# Shaping a minibinder for a papain-family domain

Our target is a peptidase C1A papain C-terminal domain-containing protein from the Characoidei fishes, possibly just one domain of it.

Target sequence: MEGKCRFNKEKVYATCRDVKVLNRIIYKEKTLREAVAIEGPISADIDVSRITFRLYDSGVYDDPFCSSSSLNHAVLVVGYDVTVNGQKYWLVKNSWGVAWGEKGYIKMARNKNMCGIASNAVYPVV

We start from a helical minibinder of 64 residues.

Starting sequence: MTLDEVRSVYRSMPEYSYRRAYEKLPAYREEMRRDVMPGLSPEERAATERLFDLHAEALAELAA

The predicted pose of the binder on its target:
């Protein structure tokens, strides 16, 4: 485990532990993307306790202090895309009415497990 | 959370987004005081008020 990471000459820019954490996030997010593409909307649990989340209006939400483990709200991941500036995001339907966010939706940064979007997503495994 | 950490989150947003957050913050803060904070312990309520103070200061600076 530790020794394998120490001897990997191809991964010179981060610690072995940091690389393993990033890879798990990317894998989980890839699985979620595939599930959304195949099955349509996917239920996910996220952390909505951040004041920045409650005050979200538009754009791609990216708060690095949002929790990936203290999940307290269910949302629907309905799609994914990328902005013209190259920001990858999840299109997420919230349940706080059409006046919140972008007509009731939020674009959440993708490939960062933002607010735990991929931590407890329910997707088919057949 | 520190003020610098809160500043960095809002600074990463488009201008129209943090200006809207600044406009909405007072009403959301009053909603929290009315609907949520009465059920919190004194320590939790104080921590919540400090967190709102940080967000208010960061947004006032950016939206000015």

The site runs from the target's R50 to F65. A short helical stretch presents I51, T52, R54 and L55, and the following loop carries the acidic D57, D62 and D63. The binder meets this surface with three helices and the loop between the first two.

Every structure and change in binding here is computed, not measured. Each step makes one swap in the binder and compares it with the baseline, the best design so far.

## 1. R20N

The R20N variant is predicted to associate less readily than the baseline. R20, in helix 2, lies against the target's D57 and forms a salt bridge with it. Asparagine is shorter and neutral, so it plausibly forfeits that attraction, though the variant's placement is too uncertain to say.

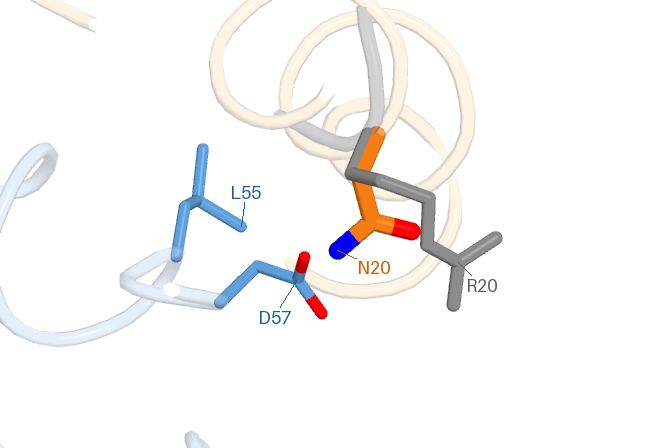
R20N near the target's L55 and D57, with the old side chain gray, the new one orange and target residues blue. The close-ups each come from a single predicted structure, whose polar contacts are dashed; the discussion ignores those that don't recur across predictions.

## 2. S12R

S12R brings a large gain in predicted affinity. The serine, in helix 1, only grazes the target's D62. Arginine forms a salt bridge with D62 and rests against P64, which apparently outweighs the nearby positive charge of the target's K112. R12 joins the baseline.

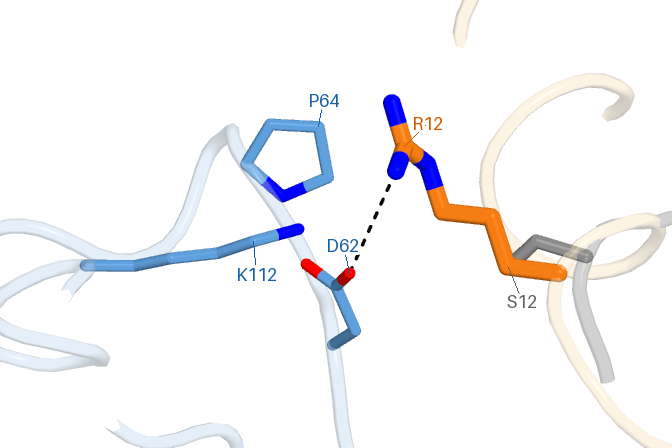
S12R beside the target's D62, P64 and K112.

## 3. L25G

Bearing L25G, the binder is predicted to bind far less strongly. L25, in helix 2, sits against the target's L55. Glycine removes that hydrophobic side chain and tends to loosen helices. Either could matter, but the variant has no reliable pose to inspect.

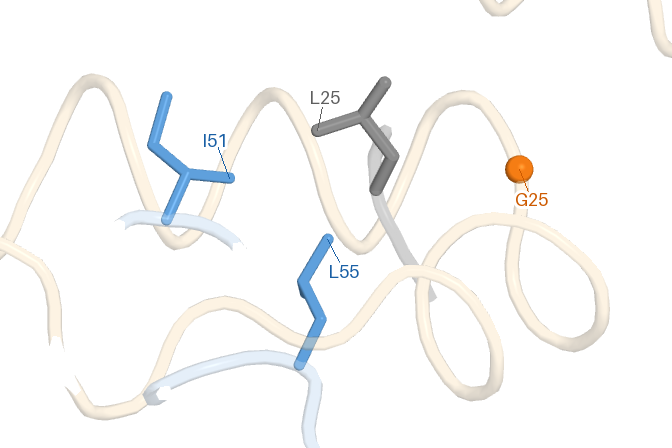
L25G laid onto the earlier design's pose, with the target's I51 and L55.

## 4. S17H

It would seem that S17H leaves predicted affinity much lower. This loop serine hydrogen-bonds to the target's S58, including its backbone. Histidine instead touches the target's Y56 and bonds to the backbone of D57. Despite new contacts from the binder's M13 and P14, the ring may be an awkward fit here.

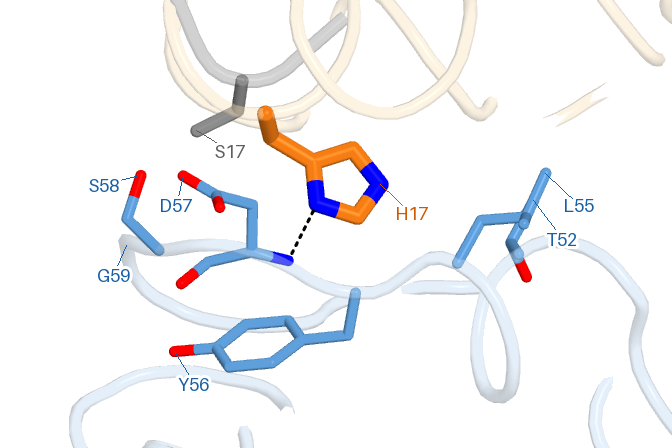
S17H with the target's T52 and L55 through G59.

## 5. L51E

With L51E included, the binder is expected to outbind the baseline. The leucine, in helix 3, contacts the target's I51. Glutamate keeps that contact and adds a salt bridge to the target's R50, the likely source of the gain, even as the binder's S17 loses a hydrogen bond to S58. We carry E51 forward.

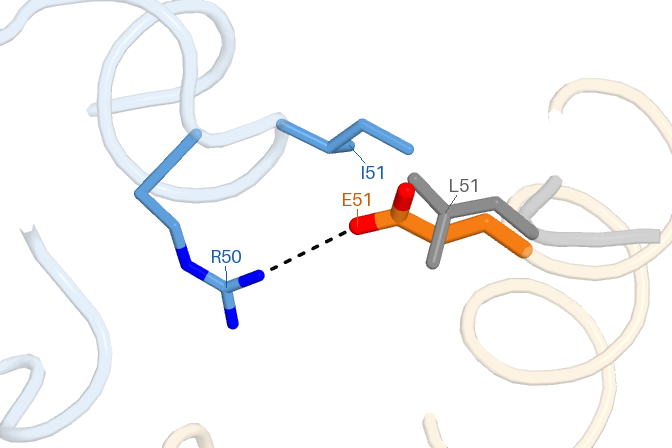
L51E next to the target's R50 and I51.

## 6. H55A

Carrying H55A, the design is predicted to be a far weaker binder. Both histidine and alanine touch the target's I51 from helix 3. Elsewhere, though, the binder's R12 loses its salt bridge to D62, and M13 moves from the target's T52 to Y61. The histidine may help seat the whole binder.

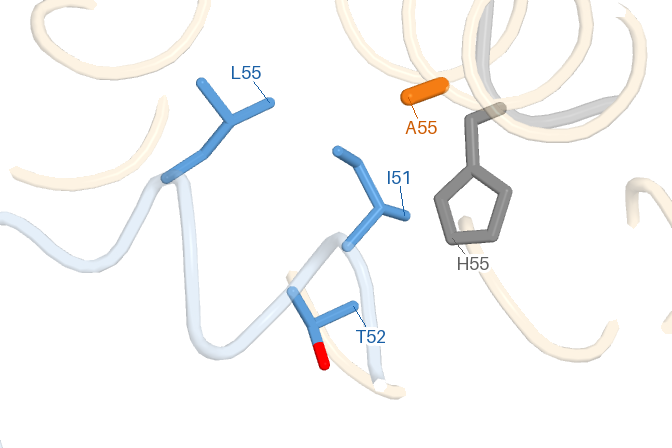
H55A with the target's I51, T52 and L55.

## 7. E51S

The E51S variant is modelled as associating far less readily than the baseline. Serine gives up the bridge to the target's R50 and scarcely reaches I51. Taken with step 5, this suggests that the position benefits from both length and negative charge.

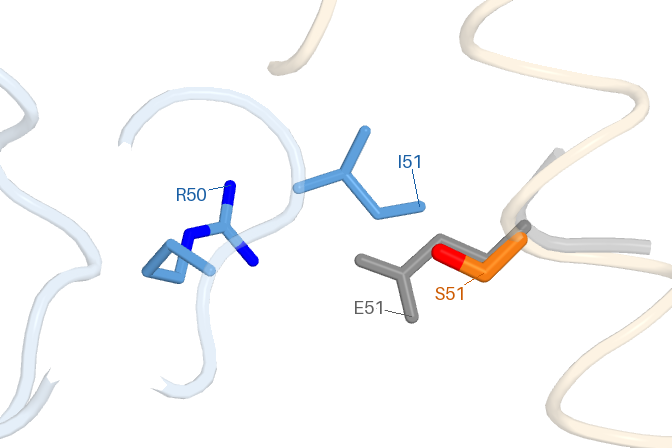
E51S facing the target's R50 and I51.

## 8. S17N

S17N yields a gain in predicted affinity. Serine bonds to the backbone of the target's S58, whereas asparagine lies against D57 and hydrogen-bonds to it. The binder's V9 shifts from T52 to P64, and M13 adds the target's Y61 and D62. A compact amide seems to fit where histidine's ring does not. N17 enters the baseline.

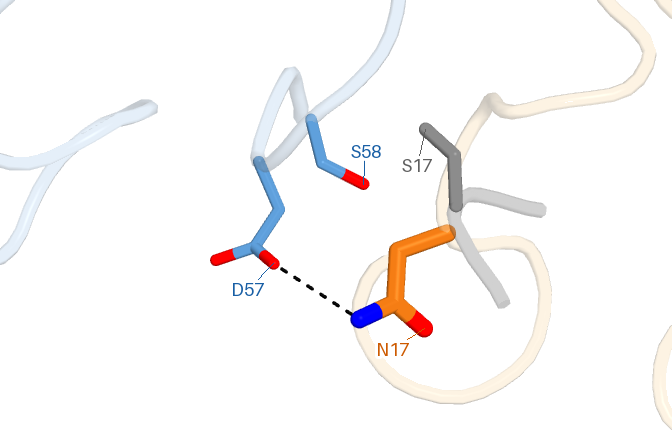
S17N beside the target's D57 and S58.

## 9. E15H

Bearing E15H, the binder is predicted to bind with about unchanged strength. This loop residue hydrogen-bonds to the target's S58 through its own backbone, which histidine does just as well. That may be why the side chain matters little. We keep E15.

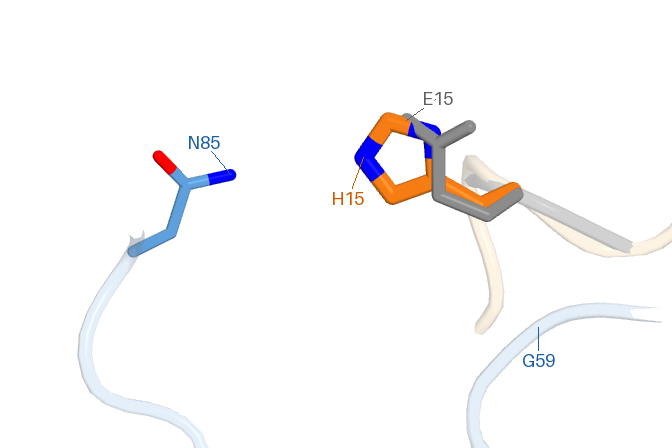
E15H with the target's G59 and N85.

## 10. M13L

M13L appears to leave predicted affinity lower. From the loop, both side chains touch the target's T52, Y61 and D62. However, the binder's N17 loses its hydrogen bond to D57 and K24 leaves the target's L55, while R20 gains a bridge to D57. Perhaps branched leucine nudges its neighbours out of place.

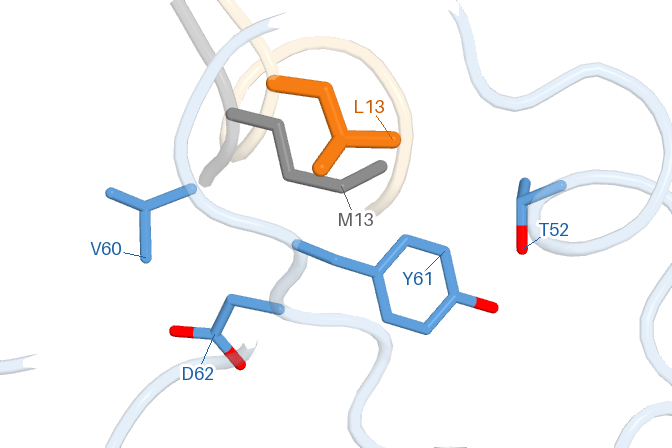
M13L among the target's T52, V60, Y61 and D62.

## 11. K24L

With K24L included, the binder is expected to track the baseline closely. The lysine, in helix 2, leans on the target's L55, while leucine hardly reaches it. This contact seems dispensable, and K24 stays.

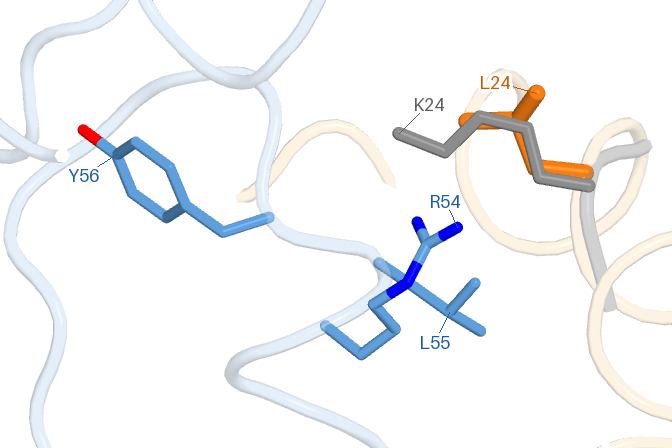
K24L near the target's R54, L55 and Y56.

## 12. V9H

Carrying V9H, the design is predicted to be a much weaker binder. The valine, in helix 1, nestles against the target's D63, P64 and F65. Histidine loses D63, and the binder also loses the contact of E5 with F65 and the bond from E15 to S58. The ring is probably too bulky.

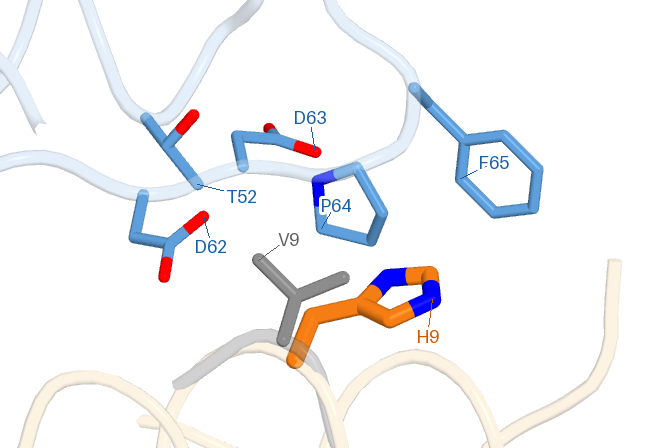
V9H with the target's T52 and D62 through F65.

## 13. Y28E

The Y28E variant is predicted to associate about as readily as the baseline. The tyrosine, in helix 2, covers the target's I51, R54 and L55. Glutamate drops I51 and forms a salt bridge with R54, but the binder's E31 loses its own bridge to R54. It looks like an even trade, and Y28 remains.

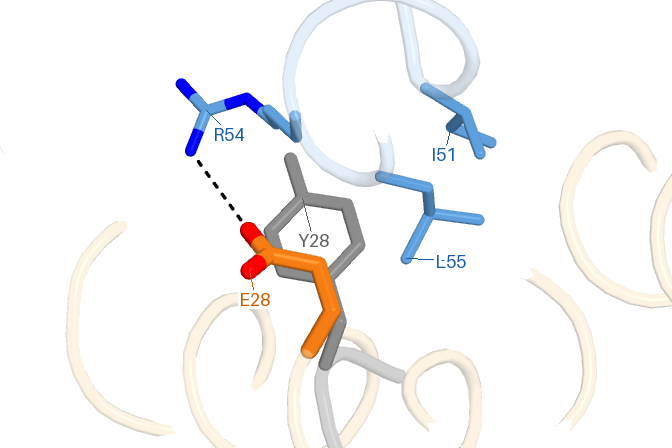
Y28E against the target's I51, R54 and L55.

## 14. M1E

M1E gives rough parity in predicted affinity. The binder's first residue exchanges a contact with the target's F65 for a salt bridge to R50. The two may cancel, or a mobile chain end may contribute little either way. We keep M1.

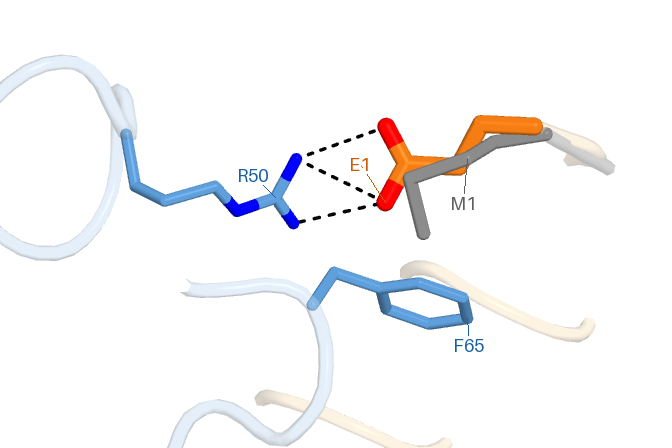
M1E with the target's R50 and F65.

## 15. E15T

Bearing E15T, the binder has much the same predicted binding strength. The backbone bond to the target's S58 gives way to a bond from threonine to the backbone of V60. The binder's Y16, N17 and R20 gain contacts, while E5 loses F65. The position again looks tolerant, and the baseline stands.

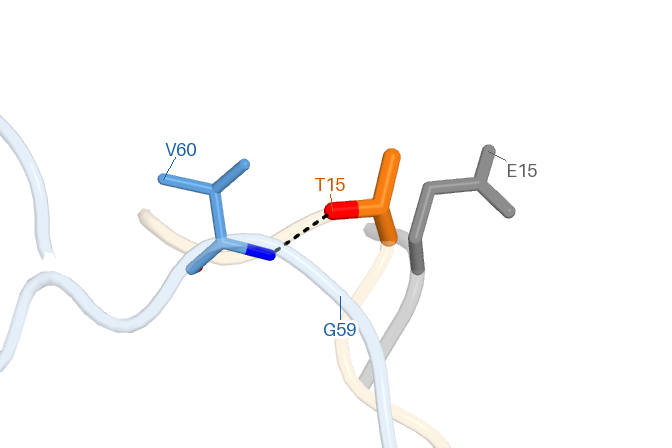
E15T beside the target's G59 and V60.

## 16. V9T

It would seem that V9T leaves predicted affinity where it was. Threonine retains the target's D63 and P64 but lets go of F65. It has nearly the shape of valine, so after step 12, size looks more important here than strict hydrophobicity. V9 stays.

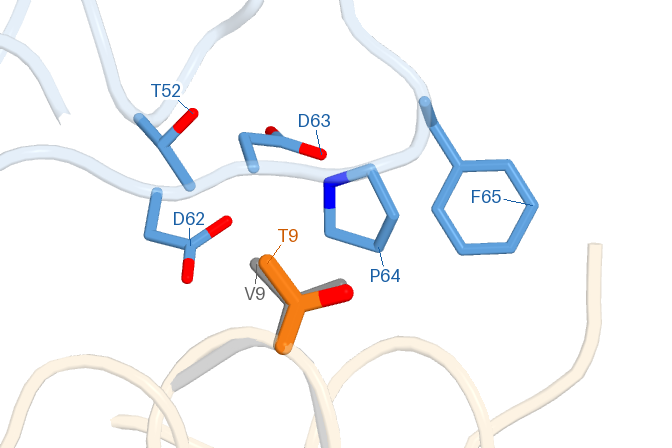
V9T with the target's T52 and D62 through F65.

## 17. H55L

With H55L included, the binder is expected to fall far short of the baseline. The new leucine still touches the target's I51, but the binder's M13 loses T52 and E15 loses its bond to S58. As with alanine, distant contacts shift. Histidine's shape or polarity may matter, though the local contacts don't reveal how.

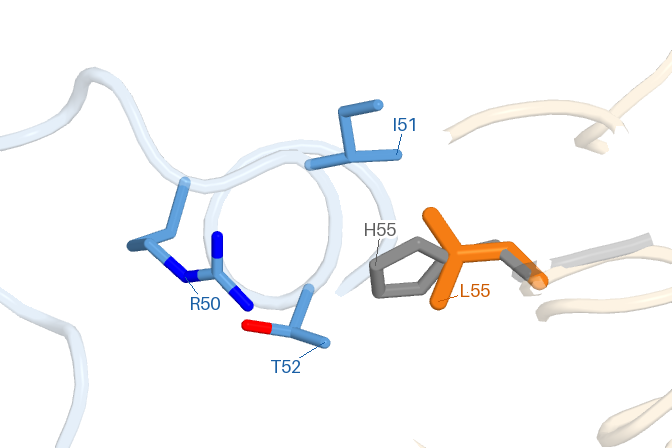
H55L near the target's R50, I51 and T52.

## 18. M13N

Carrying M13N, the design is predicted to bind about as well as the baseline. Asparagine leaves the target's T52, Y61 and D62 and hydrogen-bonds to the backbone of S58 and V60. The binder's Y16 gains bonds to the target's backbone, while K24 and Y28 lose L55. These new bonds may supply compensation that leucine cannot. We keep M13.

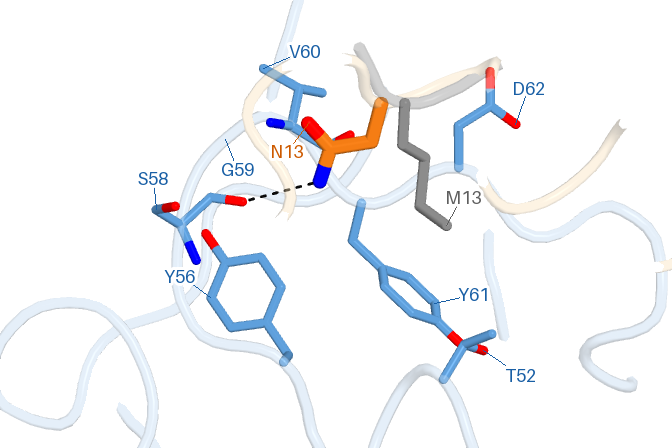
M13N with the target's T52, Y56 and S58 through D62.

## What this target wants

The best design is the one from step 8. It carries S12R, S17N and L51E, and is predicted to bind far better than the start.

Final sequence: MTLDEVRSVYRRMPEYNYRRAYEKLPAYREEMRRDVMPGLSPEERAATEREFDLHAEALAELAA

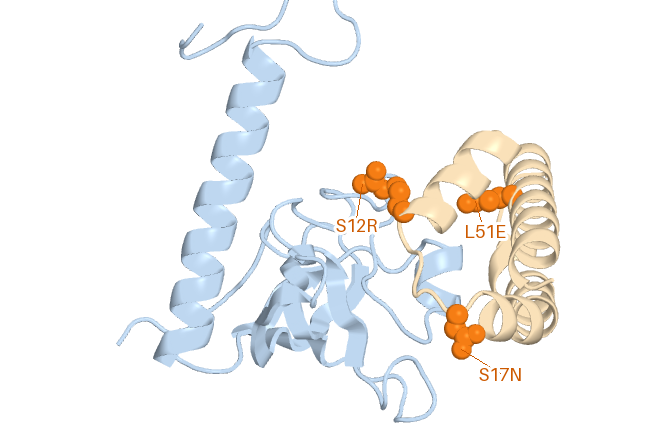
The final complex, with the target pale blue, the binder pale orange and the side chains that differ from the start as orange spheres.

The predictions favor complementary charges at both ends of the site: arginine at binder position 12 for the target's D62, and glutamate at 51 for the target's R50. Between them, the target's D57 is well served by asparagine at binder position 17 and arginine at 20.

They also favor keeping the binder's L25 against the target's L55, its H55 against I51, and a small branched residue at 9 beside P64. Binder position 13 accepts methionine for packing or asparagine for backbone hydrogen bonds. Positions 1, 15, 24 and 28 tolerate the swaps tried, and a new salt bridge that merely replaces another contact brings no predicted gain.

In the binder, the predictions argue against histidine at 9 or 17, leucine at 13, asparagine at 20, glycine at 25, serine at 51, and alanine or leucine at 55.